The surface this binder covered was mostly helical, with hydrophobic side chains set among glutamines, charged residues and glycines. It belonged to an OmpH-like outer membrane protein from an unclassified Veillonella. Nobody measured binding here: every structure and outcome was a computational prediction.

The target sequence: MKSMWKRMATGAMMVCALGLVAGCGSSEKVGVVNTEKLVQESQKAKDINKEMEAKQKEVTDRLAQVQGTQTEEQFQQTQLNAQQELQIYGQAKGKEFKAYVESNIQAVAKEKELTVVANDQAIVSGGIDITEDVLKKMNESASSGETSK

The starting binder, a 74-residue minibinder: SSISDDDRKELKELIKEIRKAMKKIFKKILLLFLPMPDDDDDDDADEAEKEIQKLFQEMQQMQQQIIQLLLKLR

Computed backbone of the complex, before any changes:
Amino acid sequence: MKSMWKRMATGAMMVCALGLVAGCGSSEKVGVVNTEKLVQESQKAKDINKEMEAKQKEVTDRLAQVQGTQTEEQFQQTQLNAQQELQIYGQAKGKEFKAYVESNIQAVAKEKELTVVANDQAIVSGGIDITEDVLKKMNESASSGETSK
Amino acid sequence: SSISDDDRKELKELIKEIRKAMKKIFKKILLLFLPMPDDDDDDDADEAEKEIQKLFQEMQQMQQQIIQLLLKLR
């Protein structure tokens, strides 16, 4: 439902779309996931953070190297270009992480026959907590990638 | 004149602490890319994008601090 236009549902009702839209079956199941835990504990997030740290260090070291060889005006422009470079890089990594998380959530939801998955902060109580299953699947994929390197 | 070994160690530790803080900020950015509990219209999506931009600006300020410290190490 990527182009569903999030504005089609109002406020808290969008979170409850589970029960209002998808809850038509007698065996409908709702999953919940703690996305903060996926950021803190997944190998993919650790790898992305390491890549961002390396990129920031590379850019920062380059700026420190050239400052003495440029006028103040030239260096200000170089800093602006570096800021844009880091922001574009960080945005791309954020989108990469989002796609990876969504793919693994969808895989777990299919395995457990869940109709929909929500963030656990959107649910007061109930739902099937799949956080550890998603985290496990995410870490299996990351380990396979590291092994092939 | 040259900076003392103790001062050099202190500056390196400060750079490390700033980079640790930047890492925490980027984790917040990663979380903002994931589905939010109440992102049900364009206003919520615009608000998340504004927060992401604000966090990138905070990281830039920390990077500028690191550059100044690196220059003192030279």
């Amino acid at each position: 439902m990527k182009s569903m236009w999030k504005r089609m549902a109002t406020g808290a009702m969008m979170v409850c779309a589970l029960g209002l839209v998808a809850g038509c079956g007698s065996s409908e199941k709702v999953g919940v996931v703690n996305t903060e835990k996926l950021v803190q504990e997944s190998q993919k997030a650790k790898d992305i953070n390491k890549e961002m740290e390396a990129k920031q260090k590379e850019v920062t070291d380059r700026l420190a190297q050239v400052q003495g060889t440029q006028t103040e005006e030239q260096f200000q422009q170089t800093q602006l270009n570096a800021q844009q470079e880091l922001q574009i890089y960080g945005q791309a990594k954020g989108k990469e992480f989002k796609a990876y998380v969504e793919s693994n959530i969808q895989a777990v939801a299919k395995e457990k026959e869940l109709t929909v998955v929500a963030n656990d902060q959107a649910i007061v109580s109930g739902g099937i907590d799949i956080t550890e299953d998603v985290l496990k699947k995410m870490n299996e994929s990351a380990s396979s990638g590291e092994t092939s390197k | 004149s040259s900076i003392s070994d103790d001062d050099r160690k202190e500056l390196k530790e400060l750079i490390k602490e700033i980079r640790k803080a930047m890492k925490k900020i980027f984790k917040k950015i990663l979380l903002l890319f994931l589905p939010m509990p109440d992102d049900d219209d364009d206003d919520d999506a615009d608000e998340a994008e504004k927060e992401i931009q604000k966090l990138f600006q905070e990281m830039q300020q920390m990077q500028q601090q690191i550059i100044q410290l690196l220059l003192k190490l030279r």

The binder laid two helices against the target, joined by an acidic loop. Each step was made on the best design so far and compared with it.

Step 1 put tyrosine in place of the binder's Phe33, which touched the target's Gln91, Gly94 and Lys95 from the first helix, and asparagine in place of Gln60, which met target Gln83 from the second. The predicted effect on binding was favorable, and both were carried forward. The binder shifted, with Tyr33 letting go of Gln91 and Asn60 keeping its partner. Both new side chains seemed suited to polar surroundings, but their contacts did not explain the gain.

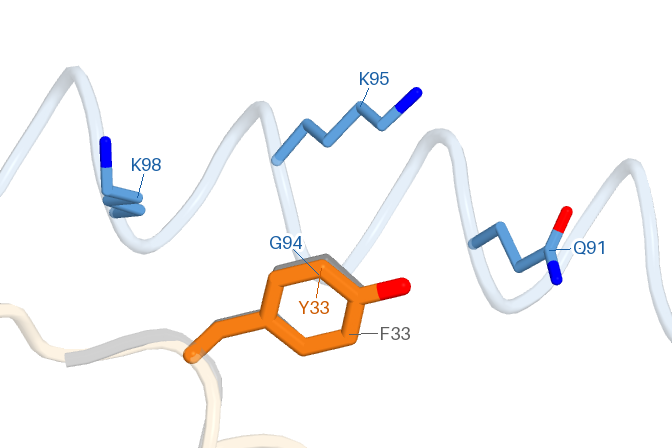
Tyrosine in place of Phe33 near target Gln91, Gly94 and Lys95, with the old side chain gray, the new one orange and target residues blue. Dashes in these pictures mark polar contacts in a single prediction; only those that persist from model to model count as bonds in the text.

Step 2 tried arginine in place of the binder's Lys24, which had no steady contact, and glutamine in place of Lys27, which lay against target Val39 and Asn49. The pair was likely a wash and was dropped. Arg24 stayed free and Gln27 only grazed those partners, suggesting that the lysine's contacts contributed little.

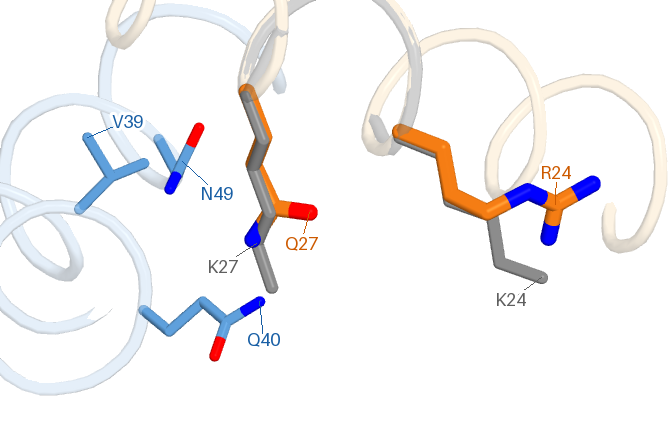
Arginine in place of Lys24 and glutamine in place of Lys27, with target Val39, Gln40 and Asn49.

Step 3 introduced threonine in place of the binder's Leu30, histidine in place of Leu31 and tyrosine in place of Phe56. On the target, Leu30 had touched Val39, Ile48 and Phe97; Leu31, Thr35, Glu36 and Val39; and Phe56, Gln87, Gly90 and Gln91. Together the substitutions greatly loosened predicted binding. The binder moved, Thr30 lost Ile48, Tyr56 lost Gln87, and His31 lost Val39 while hydrogen bonding to Thr35. One new bond was probably poor compensation for disturbed hydrophobic packing.

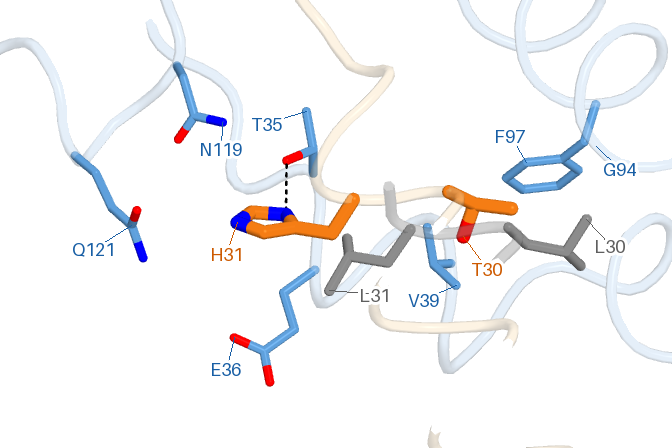
Threonine in place of Leu30 and histidine in place of Leu31, with target Thr35, Glu36, Val39 and Phe97.

Step 4 placed lysine at the binder's Leu31, beside target Thr35, Glu36 and Val39, and valine in place of Ile67, which touched target Thr60 and Leu63. This variant was predicted to associate far less readily. In a shifted pose, Lys31 merely brushed Glu36 and Val67 kept only Leu63. Lysine might have seemed a match for glutamate, but no salt bridge appeared, and losing leucine's nonpolar cover was a plausible cost.

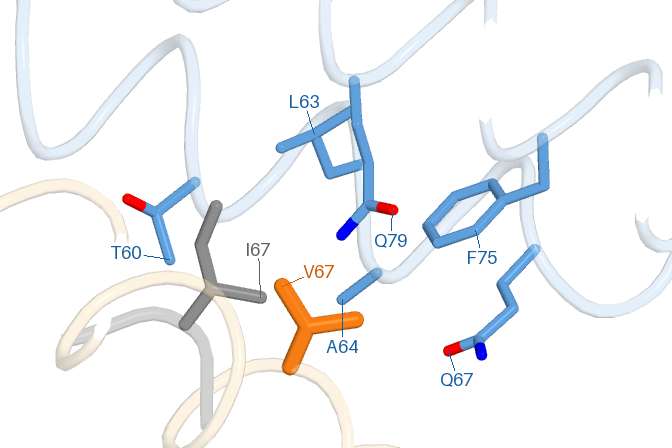
Valine in place of Ile67, with target Thr60, Leu63 and Ala64.

Step 5 restored phenylalanine in place of the binder's Tyr33, next to target Gly94 and Lys95, and put threonine in place of Ile67, over target Thr60 and Leu63. The computed effect was neutral, so neither was kept. Phe33 regained Gln91, and Thr67 traded Thr60 for Ala64. Either ring seemed to serve, casting doubt on the tyrosine hydroxyl as the source of the earlier gain.

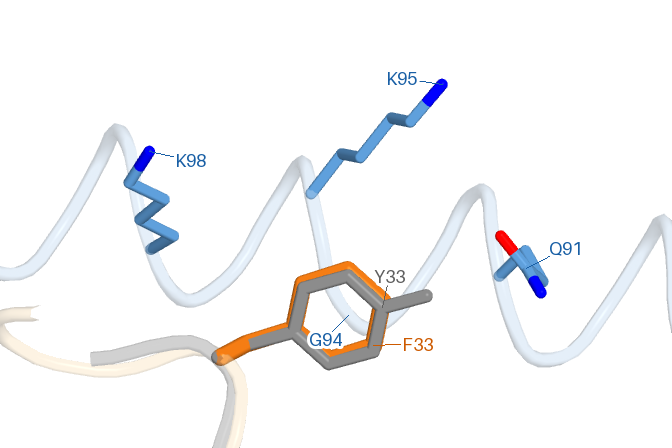
Phenylalanine in place of Tyr33, with target Gln91, Gly94 and Lys95.

Step 6 used glutamine in place of the binder's Met22, tyrosine in place of Lys23 and glutamine in place of Leu30. Met22 had touched target Gln56, Lys23 had formed a salt bridge with target Glu53, and Leu30 had met the target's Val39, Ile48 and Phe97. The combination was likely a major setback. The binder could not be placed reliably, so its new contacts were unknown. Removing a charge pair and two hydrophobic side chains at once may have left too little to anchor it.

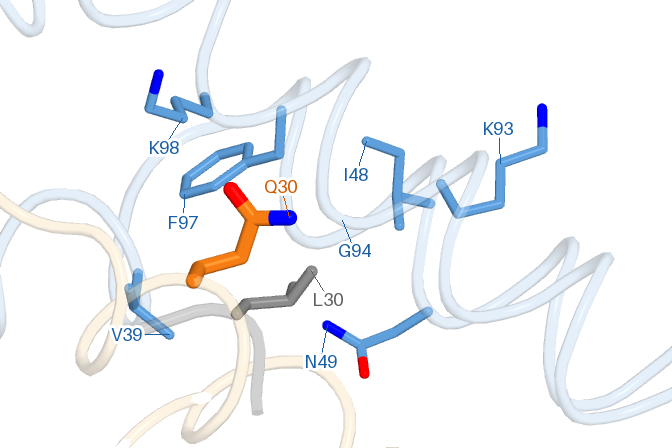
Glutamine in place of Leu30, overlaid on the earlier design's pose, with target Val39, Ile48 and Phe97.

Step 7 brought phenylalanine in place of the binder's Met36, aspartate in place of Gln64 and proline in place of Arg74. Only Gln64 had touched the target with any regularity, skimming its Gln79 and Gln83. The trio loosened modelled binding. The pose changed and Phe36 reached from the loop to target Val33, Thr35, Ala118 and Asn119, while Asp64 grazed Gln79 and Pro74 stayed free. Extra contact did not guarantee a better design, and the cause of the loss was unclear.

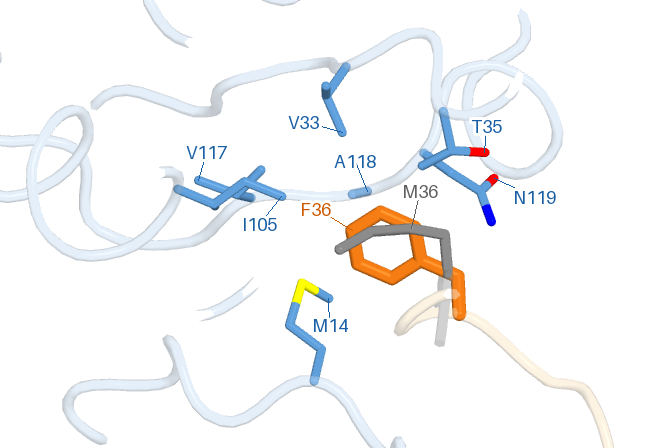
Phenylalanine in place of Met36, with target Val33, Thr35, Ala118 and Asn119.

Step 8 paired isoleucine in place of the binder's Leu30, amid target Val39, Ile48 and Phe97, with proline in place of the unengaged Arg74. The variant was expected to bind less readily. Ile30 missed Ile48, the binder shifted, and its Lys23 lost the salt bridge to target Glu53. Isoleucine branches closer to the backbone than leucine, so shape may have mattered, although the proline had now appeared in two weaker designs.

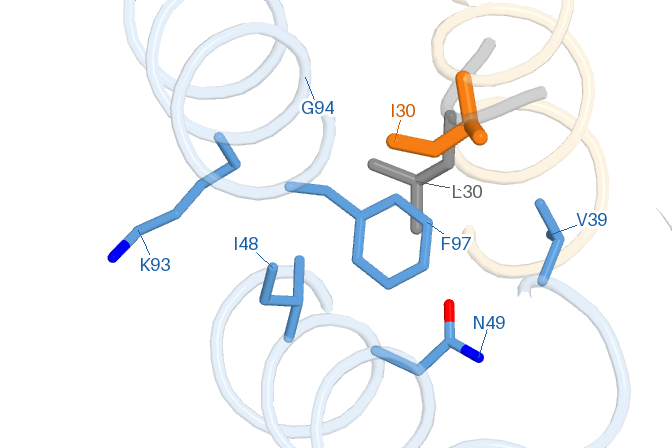
Isoleucine in place of Leu30, with target Val39, Ile48 and Phe97.

Step 9 tested tyrosine in place of the binder's Lys27, valine in place of Leu34 and aspartate in place of Leu71. Their respective target partners had been Val39 and Asn49; Thr35, Phe97, Lys98 and Val101; and Ala64 and Gln67. The predicted effect was neutral, and the set was left behind. Tyr27 added target Ala45, Val34 lost only Lys98, and Asp71 just skimmed Gln67. Valine apparently preserved the hydrophobic contacts that mattered.

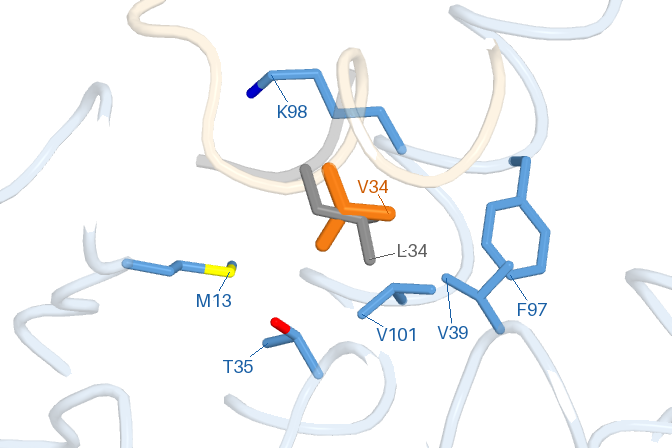
Valine in place of Leu34, with target Thr35, Phe97, Lys98 and Val101.

Step 10 combined leucine in place of the binder's Phe56, threonine in place of Asn60 and leucine in place of Arg74. Phe56 had covered target Gln87, Gly90 and Gln91, Asn60 had touched target Gln83, and Arg74 had been free. This was likely a setback. Leu56 kept the same partners, Thr60 added Gln87 and Leu74 found none, but the binder's Leu70 lost target Ala64. Glycine leaves a shallow hollow on a helix, which a flat ring perhaps filled better than leucine.

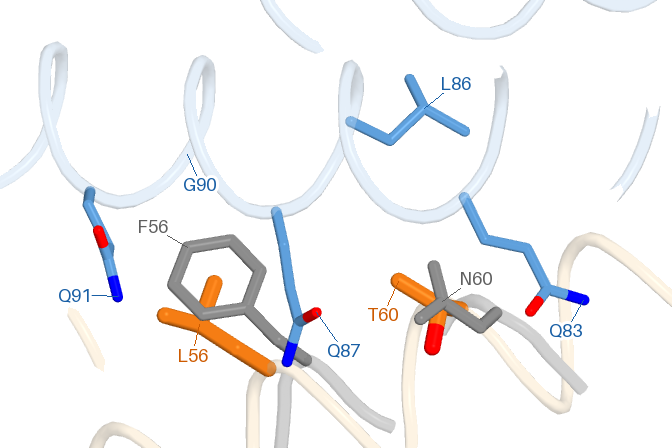
Leucine in place of Phe56 and threonine in place of Asn60, with target Gln83, Gln87, Gly90 and Gln91.

Step 11 put tyrosine in place of the binder's Leu34, which sat among target Thr35, Phe97, Lys98 and Val101, leucine in place of Asn60, beside target Gln83, and aspartate in place of the free Arg74. These sharply weakened predicted binding. Tyr34 lost Phe97 and reached target Ile105, while Leu60 kept Gln83 and Asp74 touched nothing steadily. The binder shifted and its salt bridge to target Glu53 broke. Tyrosine may have been too bulky for a site that accepted leucine and valine.

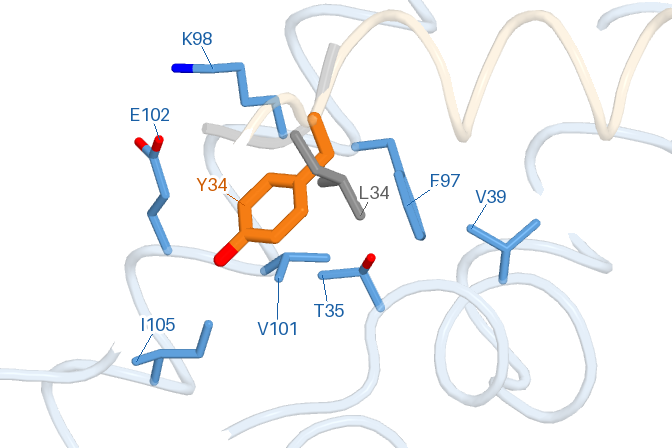
Tyrosine in place of Leu34, with target Thr35, Phe97, Val101 and Ile105.

Step 12 tried lysine in place of the binder's Phe56, over target Gln87, Gly90 and Gln91, with asparagine in place of the free Arg74. The variant was modelled to associate less readily. The pose moved, Lys56 retained only Gln87, and Asn74 stayed unengaged. A flexible, charged chain was probably a poor cover for the glycine hollow.

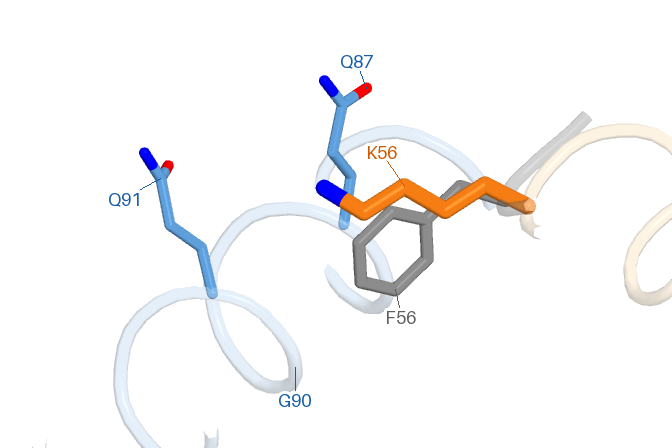
Lysine in place of Phe56, with target Gln87, Gly90 and Gln91.

Step 13 introduced asparagine in place of the binder's Pro35, lysine in place of Leu70 and glutamine in place of Arg74. Of these, only Leu70 had a steady partner, target Ala64. The predicted effect was favorable, and all three joined the best design so far. Asn35 hydrogen bonded to target Thr35 and Asn119, Lys70 lay against target Thr60 and formed a salt bridge with Asp61, and Gln74 bonded to the backbone of Ala64. Elsewhere, the binder's Lys27 and the backbone of its Tyr33 gained hydrogen bonds to target Gln40 and Lys98, respectively. Matching polar groups at the margins probably helped, though no single substitution could take the credit.

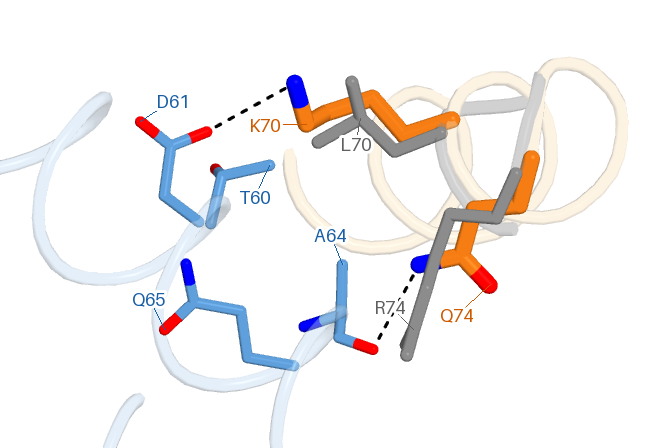
Lysine in place of Leu70 and glutamine in place of Arg74, with target Thr60, Asp61 and Ala64.

Step 14 used glutamine in place of the binder's Lys27, which met target Val39 and Gln40, and valine in place of both Ile67, on target Thr60 and Leu63, and Leu71, on target Ala64 and Gln67. The set was likely a wash and was not kept. Gln27 lost the hydrogen bond, but both valines held their partners. That tolerance pointed toward Lys31 as the main problem in step 4.

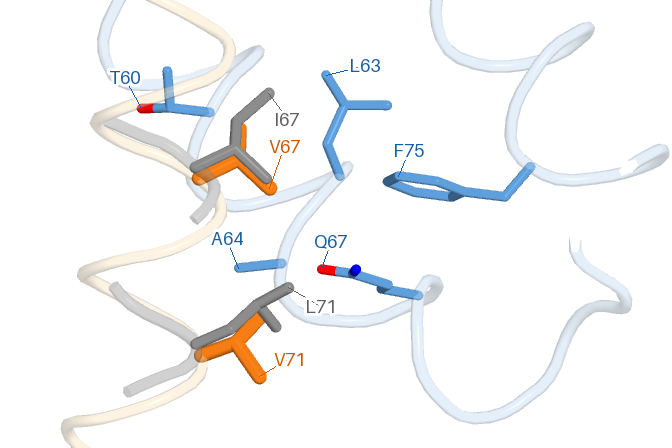
Valine in place of Ile67 and Leu71, with target Thr60, Leu63, Ala64 and Gln67.

Step 15 tested tyrosine in place of the binder's Arg19, which lay against the like-charged target Lys57, and glutamine in place of Lys27, beside target Val39 and Gln40. The pair preserved predicted binding and was set aside. Tyr19 still touched Lys57, and Gln27 kept only Val39. Neither the repulsion nor the lost hydrogen bond seemed to count for much, perhaps because water screened them.

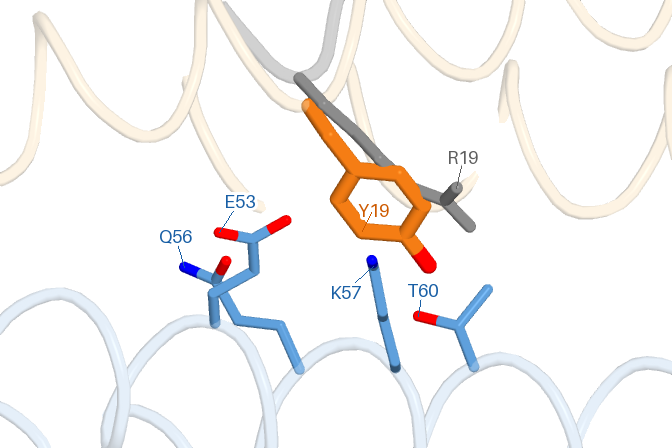
Tyrosine in place of Arg19, with target Glu53, Gln56 and Lys57.

Step 16 brought tryptophan in place of the binder's Phe26, serine in place of Lys27 and glutamine in place of Leu30. Their respective target partners had been Ile48, Met52 and Gly90; Val39 and Gln40; and Val39, Ile48 and Phe97. This variant was expected to associate less readily. Trp26 added target Lys93 and a hydrogen bond to Asn49, but Ser27 only brushed its neighbors and Gln30 kept just Val39. A polar amide in the hydrophobic patch was the likeliest cost, since every design without Leu30 had fared worse.

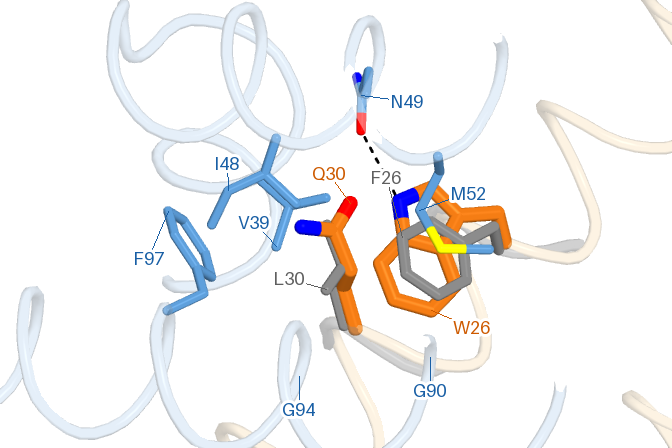
Tryptophan in place of Phe26 and glutamine in place of Leu30, with target Val39, Ile48, Met52 and Phe97.

Step 17 paired tyrosine in place of the binder's Arg19, next to target Lys57, with valine in place of Leu34, among target Thr35, Phe97, Lys98 and Val101. The computed effect was neutral, and neither was adopted. Tyr19 kept its partner and Val34 again lost only Lys98, suggesting that a compact hydrophobic side chain sufficed there.

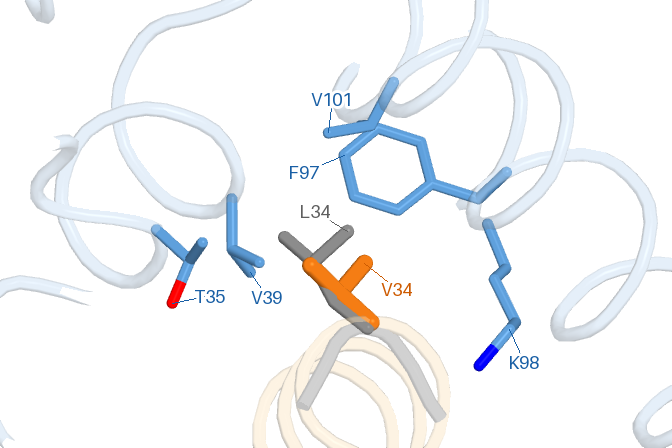
Valine in place of Leu34, with target Thr35, Phe97, Lys98 and Val101.

Step 18 put glutamate in place of the binder's Gln53, which hydrogen bonded to target Gln87, and valine in place of Ile67, against target Thr60 and Leu63. This was likely a wash, leaving the best design so far unchanged. Both positions kept their partners, presumably because glutamate could still accept a hydrogen bond and valine offered enough nonpolar surface.

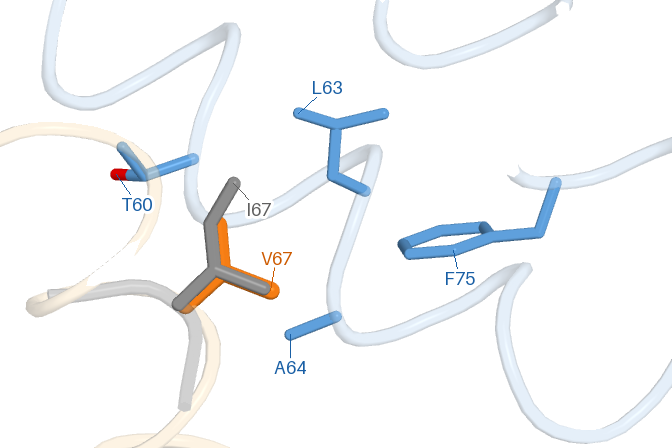
Valine in place of Ile67, with target Thr60, Leu63 and Ala64.

The best design overall came from step 13. It carried Tyr33, Asn35, Asn60, Lys70 and Gln74, had a confidently modelled interface, and was predicted to bind better than the start.

Its sequence: SSISDDDRKELKELIKEIRKAMKKIFKKILLLYLNMPDDDDDDDADEAEKEIQKLFQEMNQMQQQIIQLKLKLQ

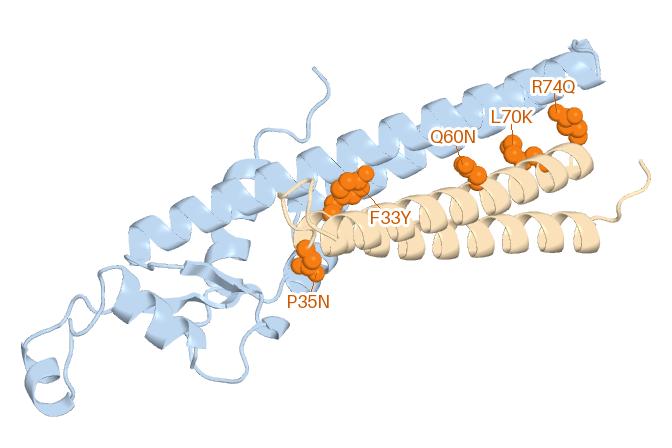
The whole final complex, with the target pale blue, the binder pale orange and side chains that differ from the start as orange spheres.

The predictions favored a hydrophobic center on the binder: Leu30 against the target's Val39, Ile48 and Phe97, Leu31 over its Thr35 and Val39, and leucine or valine at position 34 beside its Val101. They also favored keeping aromatic rings at binder positions 26, 33 and 56, across the target's Gly90 and Gly94. At the margins, the preferred design had polar partners: Lys23 for target Glu53, Lys70 for target Asp61, and amides at 35 and 74 for hydrogen bonds. Binder positions 19, 27, 67 and 71 appeared forgiving. Although the substitutions always came in groups, the predictions argued against polar side chains or isoleucine at 30, histidine or lysine at 31, a bulky ring at 34, and giving up phenylalanine at 56.